This site poses a mixed chemical problem: small nonpolar patches lie among acidic and basic side chains, so a binder has to cover the greasy surface without stranding a charge or setting like against like. The target was a bacterial 3-methylmercaptopropionyl-CoA ligase, possibly just one domain of it, and the binder was an antibody Fv.

Target sequence: MIISGGENVYSAEVELALLKHPDIAMAAVVGAPDEKWGERVTALIVPKQGAALTEGEIQSHCRELLAGYKVPKTVLFEAALPLTPSGKVQKGPLRERLRHQ

Starting Fv: VH: QVQLQQPGTELVNPGASLKMSCKTSGYNFTWYHTHWVKQTPGQGLEWIGAILPVLGVISYSQKFKGKATLTTDTSSSTAYMQLSSLTSEDSAVYYCARYKHHSLDYWGQGTSVTVSS VL: QIVLTQSPSSLAVSVGEKVTLSCKSSQSLYIELFKDNYLAWYQQKSGRSPKLLLHWASTRASGVPDRFTGSGSGTDFTLTISSVKAEDLAVYYCQQSYTDVWTFGGGTKLEIK

A model of the two together, with the target as the first chain:
């Protein structure tokens, strides 16, 4: 659970909405440290091969599916995400990376 | 053309349940929330809840949890609301409406429900 | 639960007058990412379904005349009718969509003298 601006945001709900986008291969949602919000809702996106996605397109997609405060304020595009042996995204390394900016 | 079609009237007995329909056309039903709104005669609008088929998400007003149940049939582009354990306080007009841009841009004509005393 | 308080509860005006209707929210409806307020206004004429007038506080829905304008941000919002017509006899509702749980204001009844 992410607490952003005093609101609860469940990463699984945001990830479900992201994965409905046809050009997203993988998505992870974490809270990053933020001076204004406490935590900043941050999406890390692996696009499908050949897809051209922008932060604005991802945010517009989420805006129509989710309440506005749940929409990722930051979208980062990645070549890959760290996985467990079972194929699940490891969020610990992602949170740690974002703490160091 | 976007349309939401509702049955016009329902007369029901106290204690019964009623399942009312909202048949939609003219848009991609699966990707839009359908909202339900109650209006007692001479009263304001009360939001009941909403359902979004693409995510399988349902939200209810606290007042209507346990009273209303929202479902859909995506093959027929139809939203349903079931009201349980009807009383005279449930006598009202019930609207379905389409979500767009965090508002309700198309409304059904409403179903007038009368619970006989 | 976000409470919307509309004022006045009713008013009567003459054709051609300017009308200002208030909607106050118990918490801010502003979303900084989009720089929008998640508030809508509806008009409901007797015996009819509500009609959307404005979304995101100030954006007119399709087919809504220019005399209807919305303003305000955060917790305080207004609907203005710049020159009232006889056909504007209705109840006007505000509605918030800031969370997954929506609420309506209690409504303002506009009567024409």
């Amino acid at each position: 659970m992410i607490i952003s601006g005093g609101e609860n945001v469940y990463s699984a709900e945001v990830e479900l909405a992201l994965l409905k986008h046809p050009d997203i291969a993988m998505a992870a949602v974490v809270g990053a440290p933020d001076e204004k919000w406490g935590e900043r809702v941050t999406a890390l996106i692996v696009p499908k091969q050949g897809a051209a996605l922008t932060e604005g397109e991802i945010q517009s997609h989420c805006r129509e599916l989710l309440a506005g405060y749940k929409v990722p304020k930051t979208v980062l595009f990645e070549a890959a995400l760290p996985l467990t042996p079972s194929g699940k995204v490891q969020k610990g390394p992602l949170r740690e990376r974002l703490r160091h900016q | 053309q976007v349309q939401l079609q509702q049955p016009g009237t329902e007369l029901v007995n106290p204690g019964a349940s009623l399942k009312m329909s909202c048949k939609t056309s003219g848009y991609n039903f699966t990707w839009y929330h359908t909202h339900w709104v109650k209006q007692t005669p001479g009263q304001g609008l009360e939001w009941i809840g909403a359902i979004l088929p693409v995510l399988g998400v349902i939200s209810y007003s606290q007042k209507f949890k346990g009273k209303a149940t929202l479902t859909t049939d995506t093959s027929s582009s139809t939203a349903y609301m079931q009201l349980s354990s009807l009383t005279s306080e449930d006598s009202a007009v019930y609207y379905c409406a389409r979500y767009k841009h965090h508002s309700l841009d198309y409304w059904g004509q409403g179903t007038s429900v009368t619970v006989s005393s | 639960q976000i409470v919307l308080t509309q004022s006045p509860s009713s008013l009567a005006v003459s054709v051609g007058e300017k009308v200002t209707l208030s909607c106050k929210s118990s918490q801010s409806l502003y979303i900084e990412l989009f720089k929008d307020n998640y508030l809508a206004w509806y008009q409901q004429k007797s015996g009819r379904s509500p009609k959307l007038l404005l979304h995101w506080a100030s954006t007119r829905a399709s087919g809504v005349p220019d005399r209807f304008t919305g303003s305000g941000s955060g917790t305080d919002f207004t609907l203005t009718i710049s020159s009232v017509k006889a056909e504007d006899l209705a109840v006007y509702y505000c509605q918030q969509s800031y969370t997954d749980v929506w609420t309506f204001g209690g409504g303002t009844k506009l009567e024409i003298k």

Every structure and binding effect described here was predicted by computation, and none was measured. Numbering runs sequentially along each chain, not by an antibody scheme. Each step made one mutation in the template, meaning the best design up to that point, and was judged against it.

### Step 1: heavy W31S

Heavy W31S, in CDR-H1, made the modelled interaction much weaker. The tryptophan had rested against target K20, H61 and L65, and with serine the complex could not be modelled with confidence. A broad ring can cover a leucine and a lysine's hydrocarbon stem together, which serine is probably too small to do.

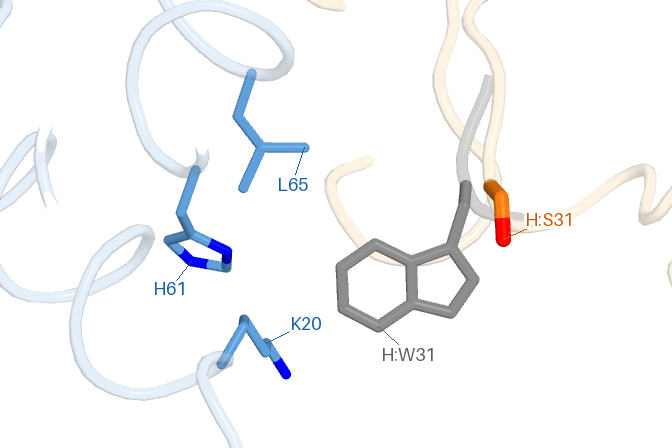
Heavy W31S overlaid on the template's pose near target K20, H61 and L65, with the old side chain gray, the new one orange and target residues blue. Dashes in these pictures mark polar contacts in a single prediction; the text goes by what most predictions agree on, which may be fewer bonds.

### Step 2: heavy H101N

With heavy H101N, in CDR-H3, the modelled interaction weakened sharply. The histidine had hydrogen-bonded to target E64, whereas asparagine only grazed it, and light I31 also lost its packing on target G68. Asparagine can donate hydrogen bonds, but its shorter reach may have suited this spot poorly.

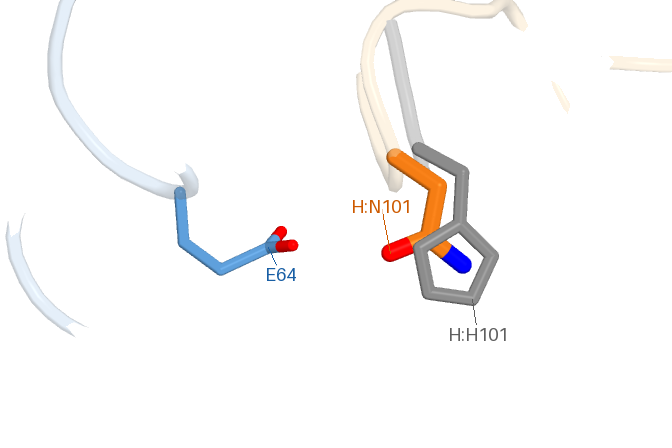
Heavy H101N beside target E64.

### Step 3: light Y98F

Light Y98F, in CDR-L3, left the modelled interaction far weaker. The tyrosine had only brushed target E7, A67, G68 and Y69, yet removing its hydroxyl left no reliable pose. Such faint contacts did not explain so large a loss.

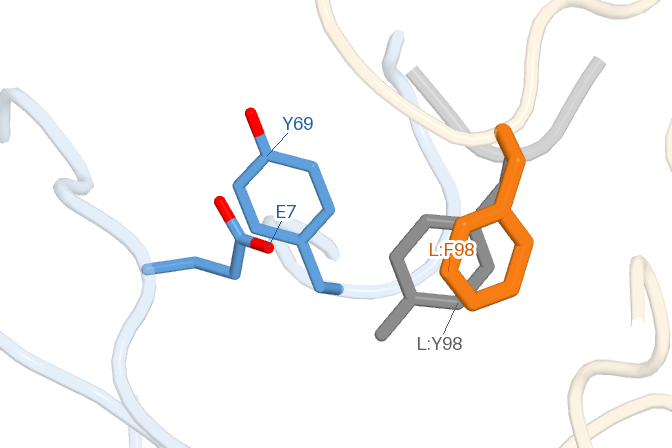
Light Y98F near target E7 and Y69.

### Step 4: heavy V54D

The modelled interaction became much weaker with heavy V54D, in CDR-H2. Valine had packed against target K20, and the aspartate variant could not be placed confidently. An acid beside a lysine looks attractive, but this contact seems to have needed a nonpolar surface, and aspartate is costly to strip of water.

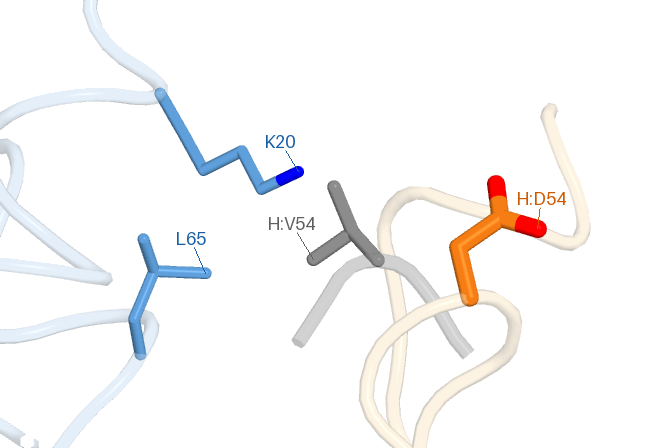
Heavy V54D overlaid on the template's pose, with target K20 and L65.

### Step 5: heavy L52N

Heavy L52N, also in CDR-H2, greatly weakened the modelled interaction. Leucine had sat against target L65, while asparagine gave no dependable pose. The two side chains are similar in size, but an amide presumably made a poor substitute in a leucine-to-leucine contact.

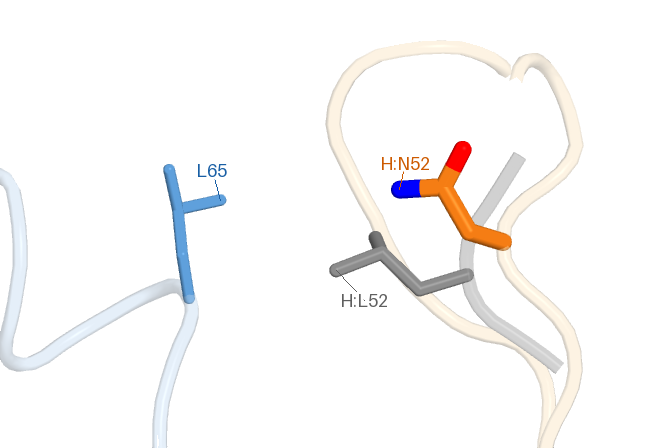
Heavy L52N overlaid on the template's pose beside target L65.

### Step 6: heavy V57T

Heavy V57T, in CDR-H2, made the modelled interaction stronger. Valine had made no consistent contact with the target, and threonine just reached target E13. Trading a methyl for a hydroxyl may have suited this polar edge, though no new hydrogen bond appeared to account for the gain. This variant became the template.

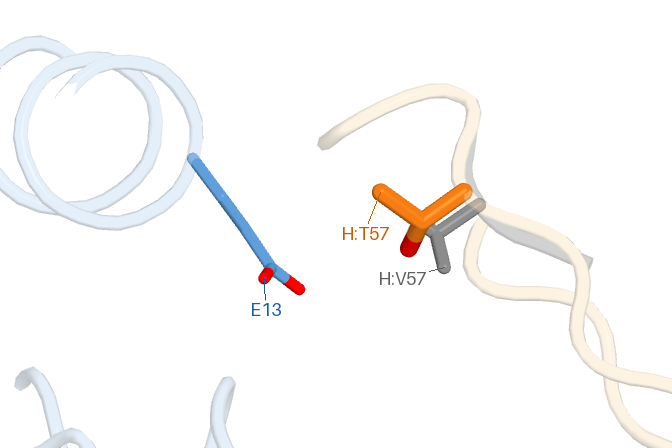
Heavy V57T near target E13.

### Step 7: heavy L52M

After heavy L52M, the modelled interaction was far weaker. Methionine did not hold leucine's contact with target L65. Heavy H33 also came away from L65, heavy L55 from target K20, and light Y38 lost its hydrogen bond to target R63. Taken with the asparagine result, this suggested that the position needed leucine's branched shape as well as its hydrophobicity.

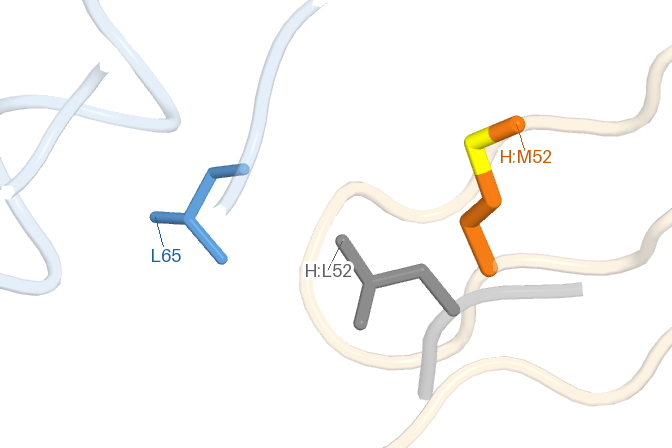
Heavy L52M beside target L65.

### Step 8: light D100R

Light D100R, in CDR-L3, weakened the modelled interaction severely. The aspartate had formed a salt bridge with target K70 while lying close to the like charge of target E13. Arginine gave no trustworthy pose. It might have paired with E13, but giving up the bridge and bringing a bulky cation toward K70 probably cost more.

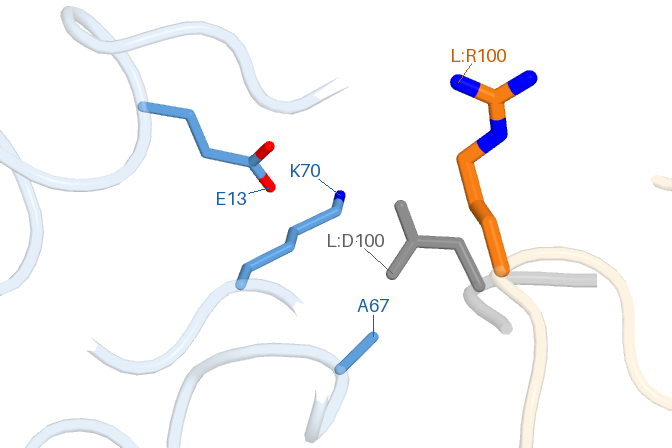
Light D100R overlaid on the template's pose, with target E13, A67 and K70.

### Step 9: heavy H101N

Heavy H101N, now alongside heavy T57, again made the modelled interaction weaker, though less drastically. In this template the histidine had bonded to target E64 through its own backbone. Asparagine scarcely met E64, and heavy Y99 stopped packing on it too. Since asparagine has the same backbone, the mutation may have shifted the loop.

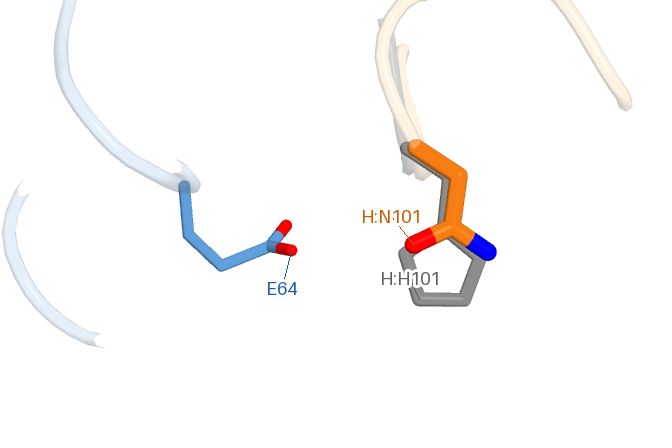
Heavy H101N next to target E64.

### Step 10: heavy Y99Q

With heavy Y99Q, in CDR-H3, the modelled interaction became much stronger. Tyrosine had packed on target E64, whereas glutamine hardly touched it, and the backbone bond from heavy H101 to E64 disappeared. In exchange, heavy H102 gained a hydrogen bond to the backbone of target L66, and light L33 packed on target K73. The benefit was probably indirect, with the slimmer side chain letting the loops settle differently. The new template carried both heavy V57T and Y99Q.

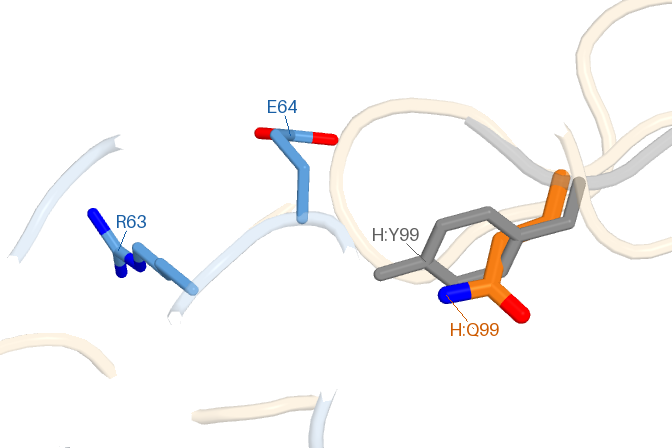
Heavy Y99Q near target R63 and E64.

### Step 11: heavy L55W

Heavy L55W, in CDR-H2, produced a much weaker modelled interaction. Tryptophan kept leucine's contacts with target L16 and A17 and extended to K20, while heavy H101 regained hydrogen bonds to target E64. However, heavy L52 lost its packing on target L65. The large ring may have levered that neighbour away, at a cost the added contacts could not repay.

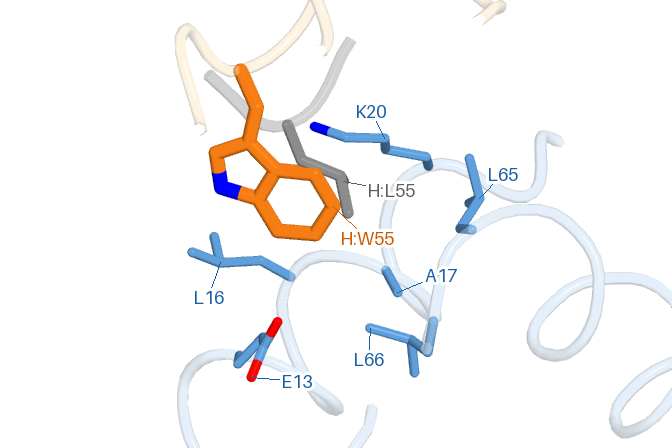
Heavy L55W among target E13, L16, A17, K20, L65 and L66.

### Step 12: heavy L55M

The modelled interaction was essentially unchanged by heavy L55M. Methionine covered target L16 and A17 as leucine had and also reached L65, and the backbone of heavy V54 gained a hydrogen bond to target K20. A flexible chain of about leucine's size apparently fitted, but offered no net advantage, so the template kept leucine.

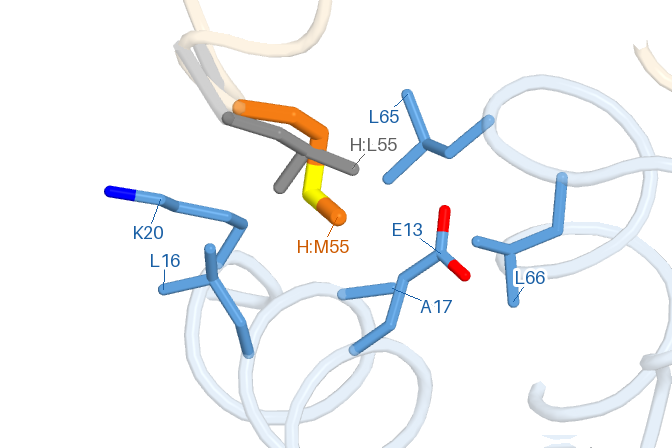
Heavy L55M among target E13, L16, A17, K20, L65 and L66.

### Step 13: heavy T57E

Heavy T57E made the modelled interaction weaker. Where threonine had lightly touched target E13, glutamate put a negative charge close to it. Repulsion was the likely cause, which fitted the idea that this edge preferred a polar but neutral group.

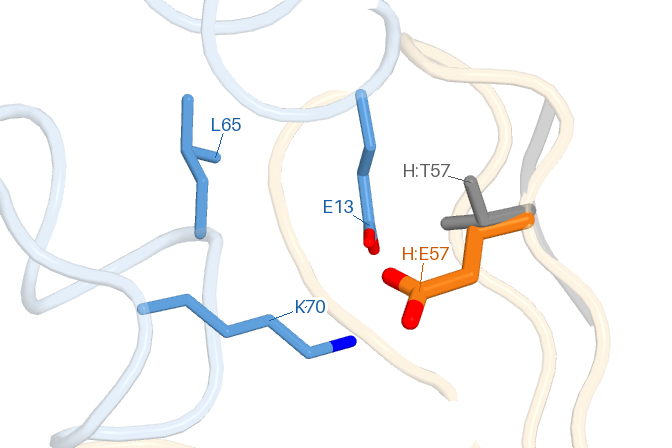
Heavy T57E with target E13, L65 and K70.

### Step 14: light D100Y

Light D100Y left the modelled interaction much weaker. Tyrosine hydrogen-bonded to target E13 and packed on E13, L66, A67 and K70, and heavy H101 again bonded to target E64. The salt bridge to K70 was gone, however. Both replacements for this aspartate removed its negative charge and added bulk, suggesting that the compact ion pair was worth more than extra contact.

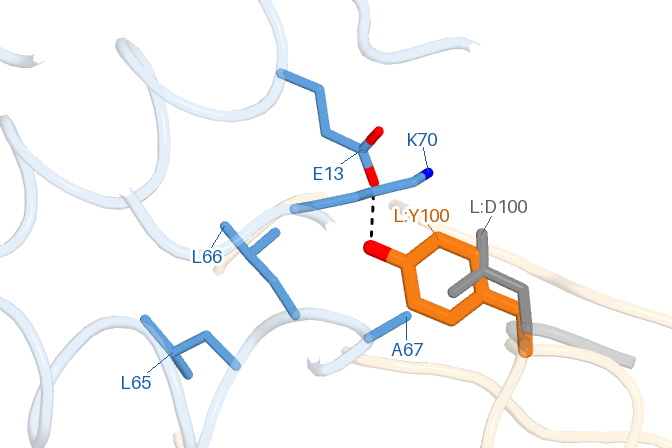
Light D100Y among target E13, L65, L66, A67 and K70.

### Step 15: light Y98F

Light Y98F, made in the template with heavy T57 and Q99, left the modelled interaction about as strong as before. Phenylalanine skimmed target E7, A67, G68 and Y69 just as tyrosine had. The hydroxyl looked dispensable here, so the loss in step 3 may have reflected that earlier background or an uncertain prediction. The template kept tyrosine.

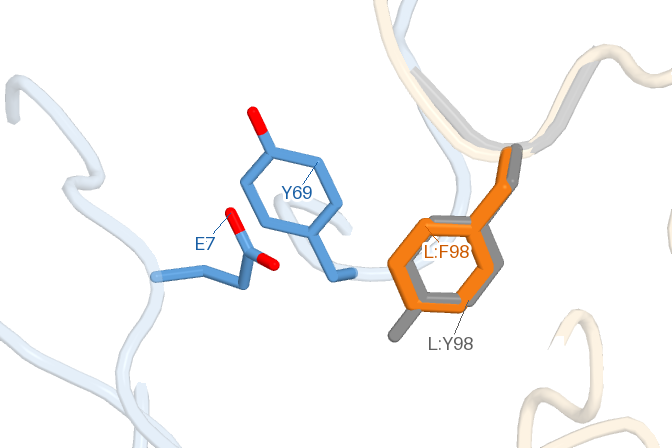
Light Y98F beside target E7 and Y69.

### What the predictions favored

The best design came from step 10 and differed from the start only by heavy V57T and Y99Q. Its interface was predicted with confidence, and its modelled interaction was much stronger than that of the starting Fv.

Final Fv: VH: QVQLQQPGTELVNPGASLKMSCKTSGYNFTWYHTHWVKQTPGQGLEWIGAILPVLGTISYSQKFKGKATLTTDTSSSTAYMQLSSLTSEDSAVYYCARQKHHSLDYWGQGTSVTVSS VL: QIVLTQSPSSLAVSVGEKVTLSCKSSQSLYIELFKDNYLAWYQQKSGRSPKLLLHWASTRASGVPDRFTGSGSGTDFTLTISSVKAEDLAVYYCQQSYTDVWTFGGGTKLEIK

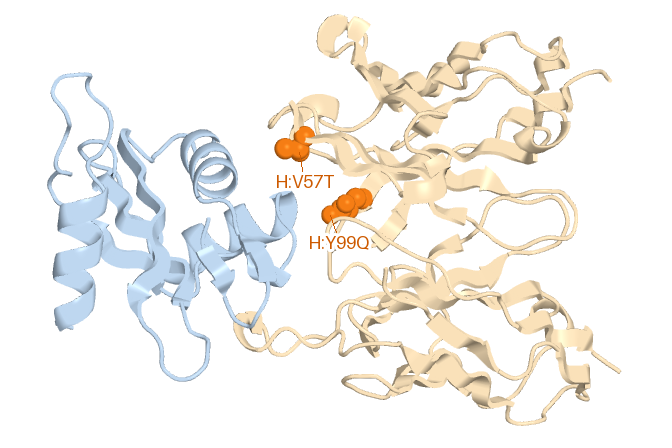
The final complex, with the target pale blue, the binder pale orange and the side chains that differ from the start as orange spheres.

On the heavy chain, the predictions favored nonpolar cover for target L16, A17, K20 and L65: a large aromatic at heavy 31, leucine at 52, valine at 54, and leucine or methionine at 55. They preferred neutral threonine at heavy 57, near target E13, and glutamine over tyrosine at heavy 99. Histidine beat asparagine at heavy 101, although that comparison preceded Y99Q, and heavy H102 bonded to the backbone of target R63 and L66.

On the light chain, they favored aspartate at 100, paired with target K70, while either tyrosine or phenylalanine served at 98 in the final background. Light E32 and D36 formed salt bridges with target K36 and R63, Y38 hydrogen-bonded to R63, and I31, L33, F34, W56 and T99 supplied packing, though none of these was tested by mutation.

The changes to avoid, by these predictions, were small or polar side chains on the heavy chain's nonpolar patch, methionine at heavy 52, tryptophan at heavy 55, an acid at heavy 57, and trading the K70 salt bridge for a larger contact surface.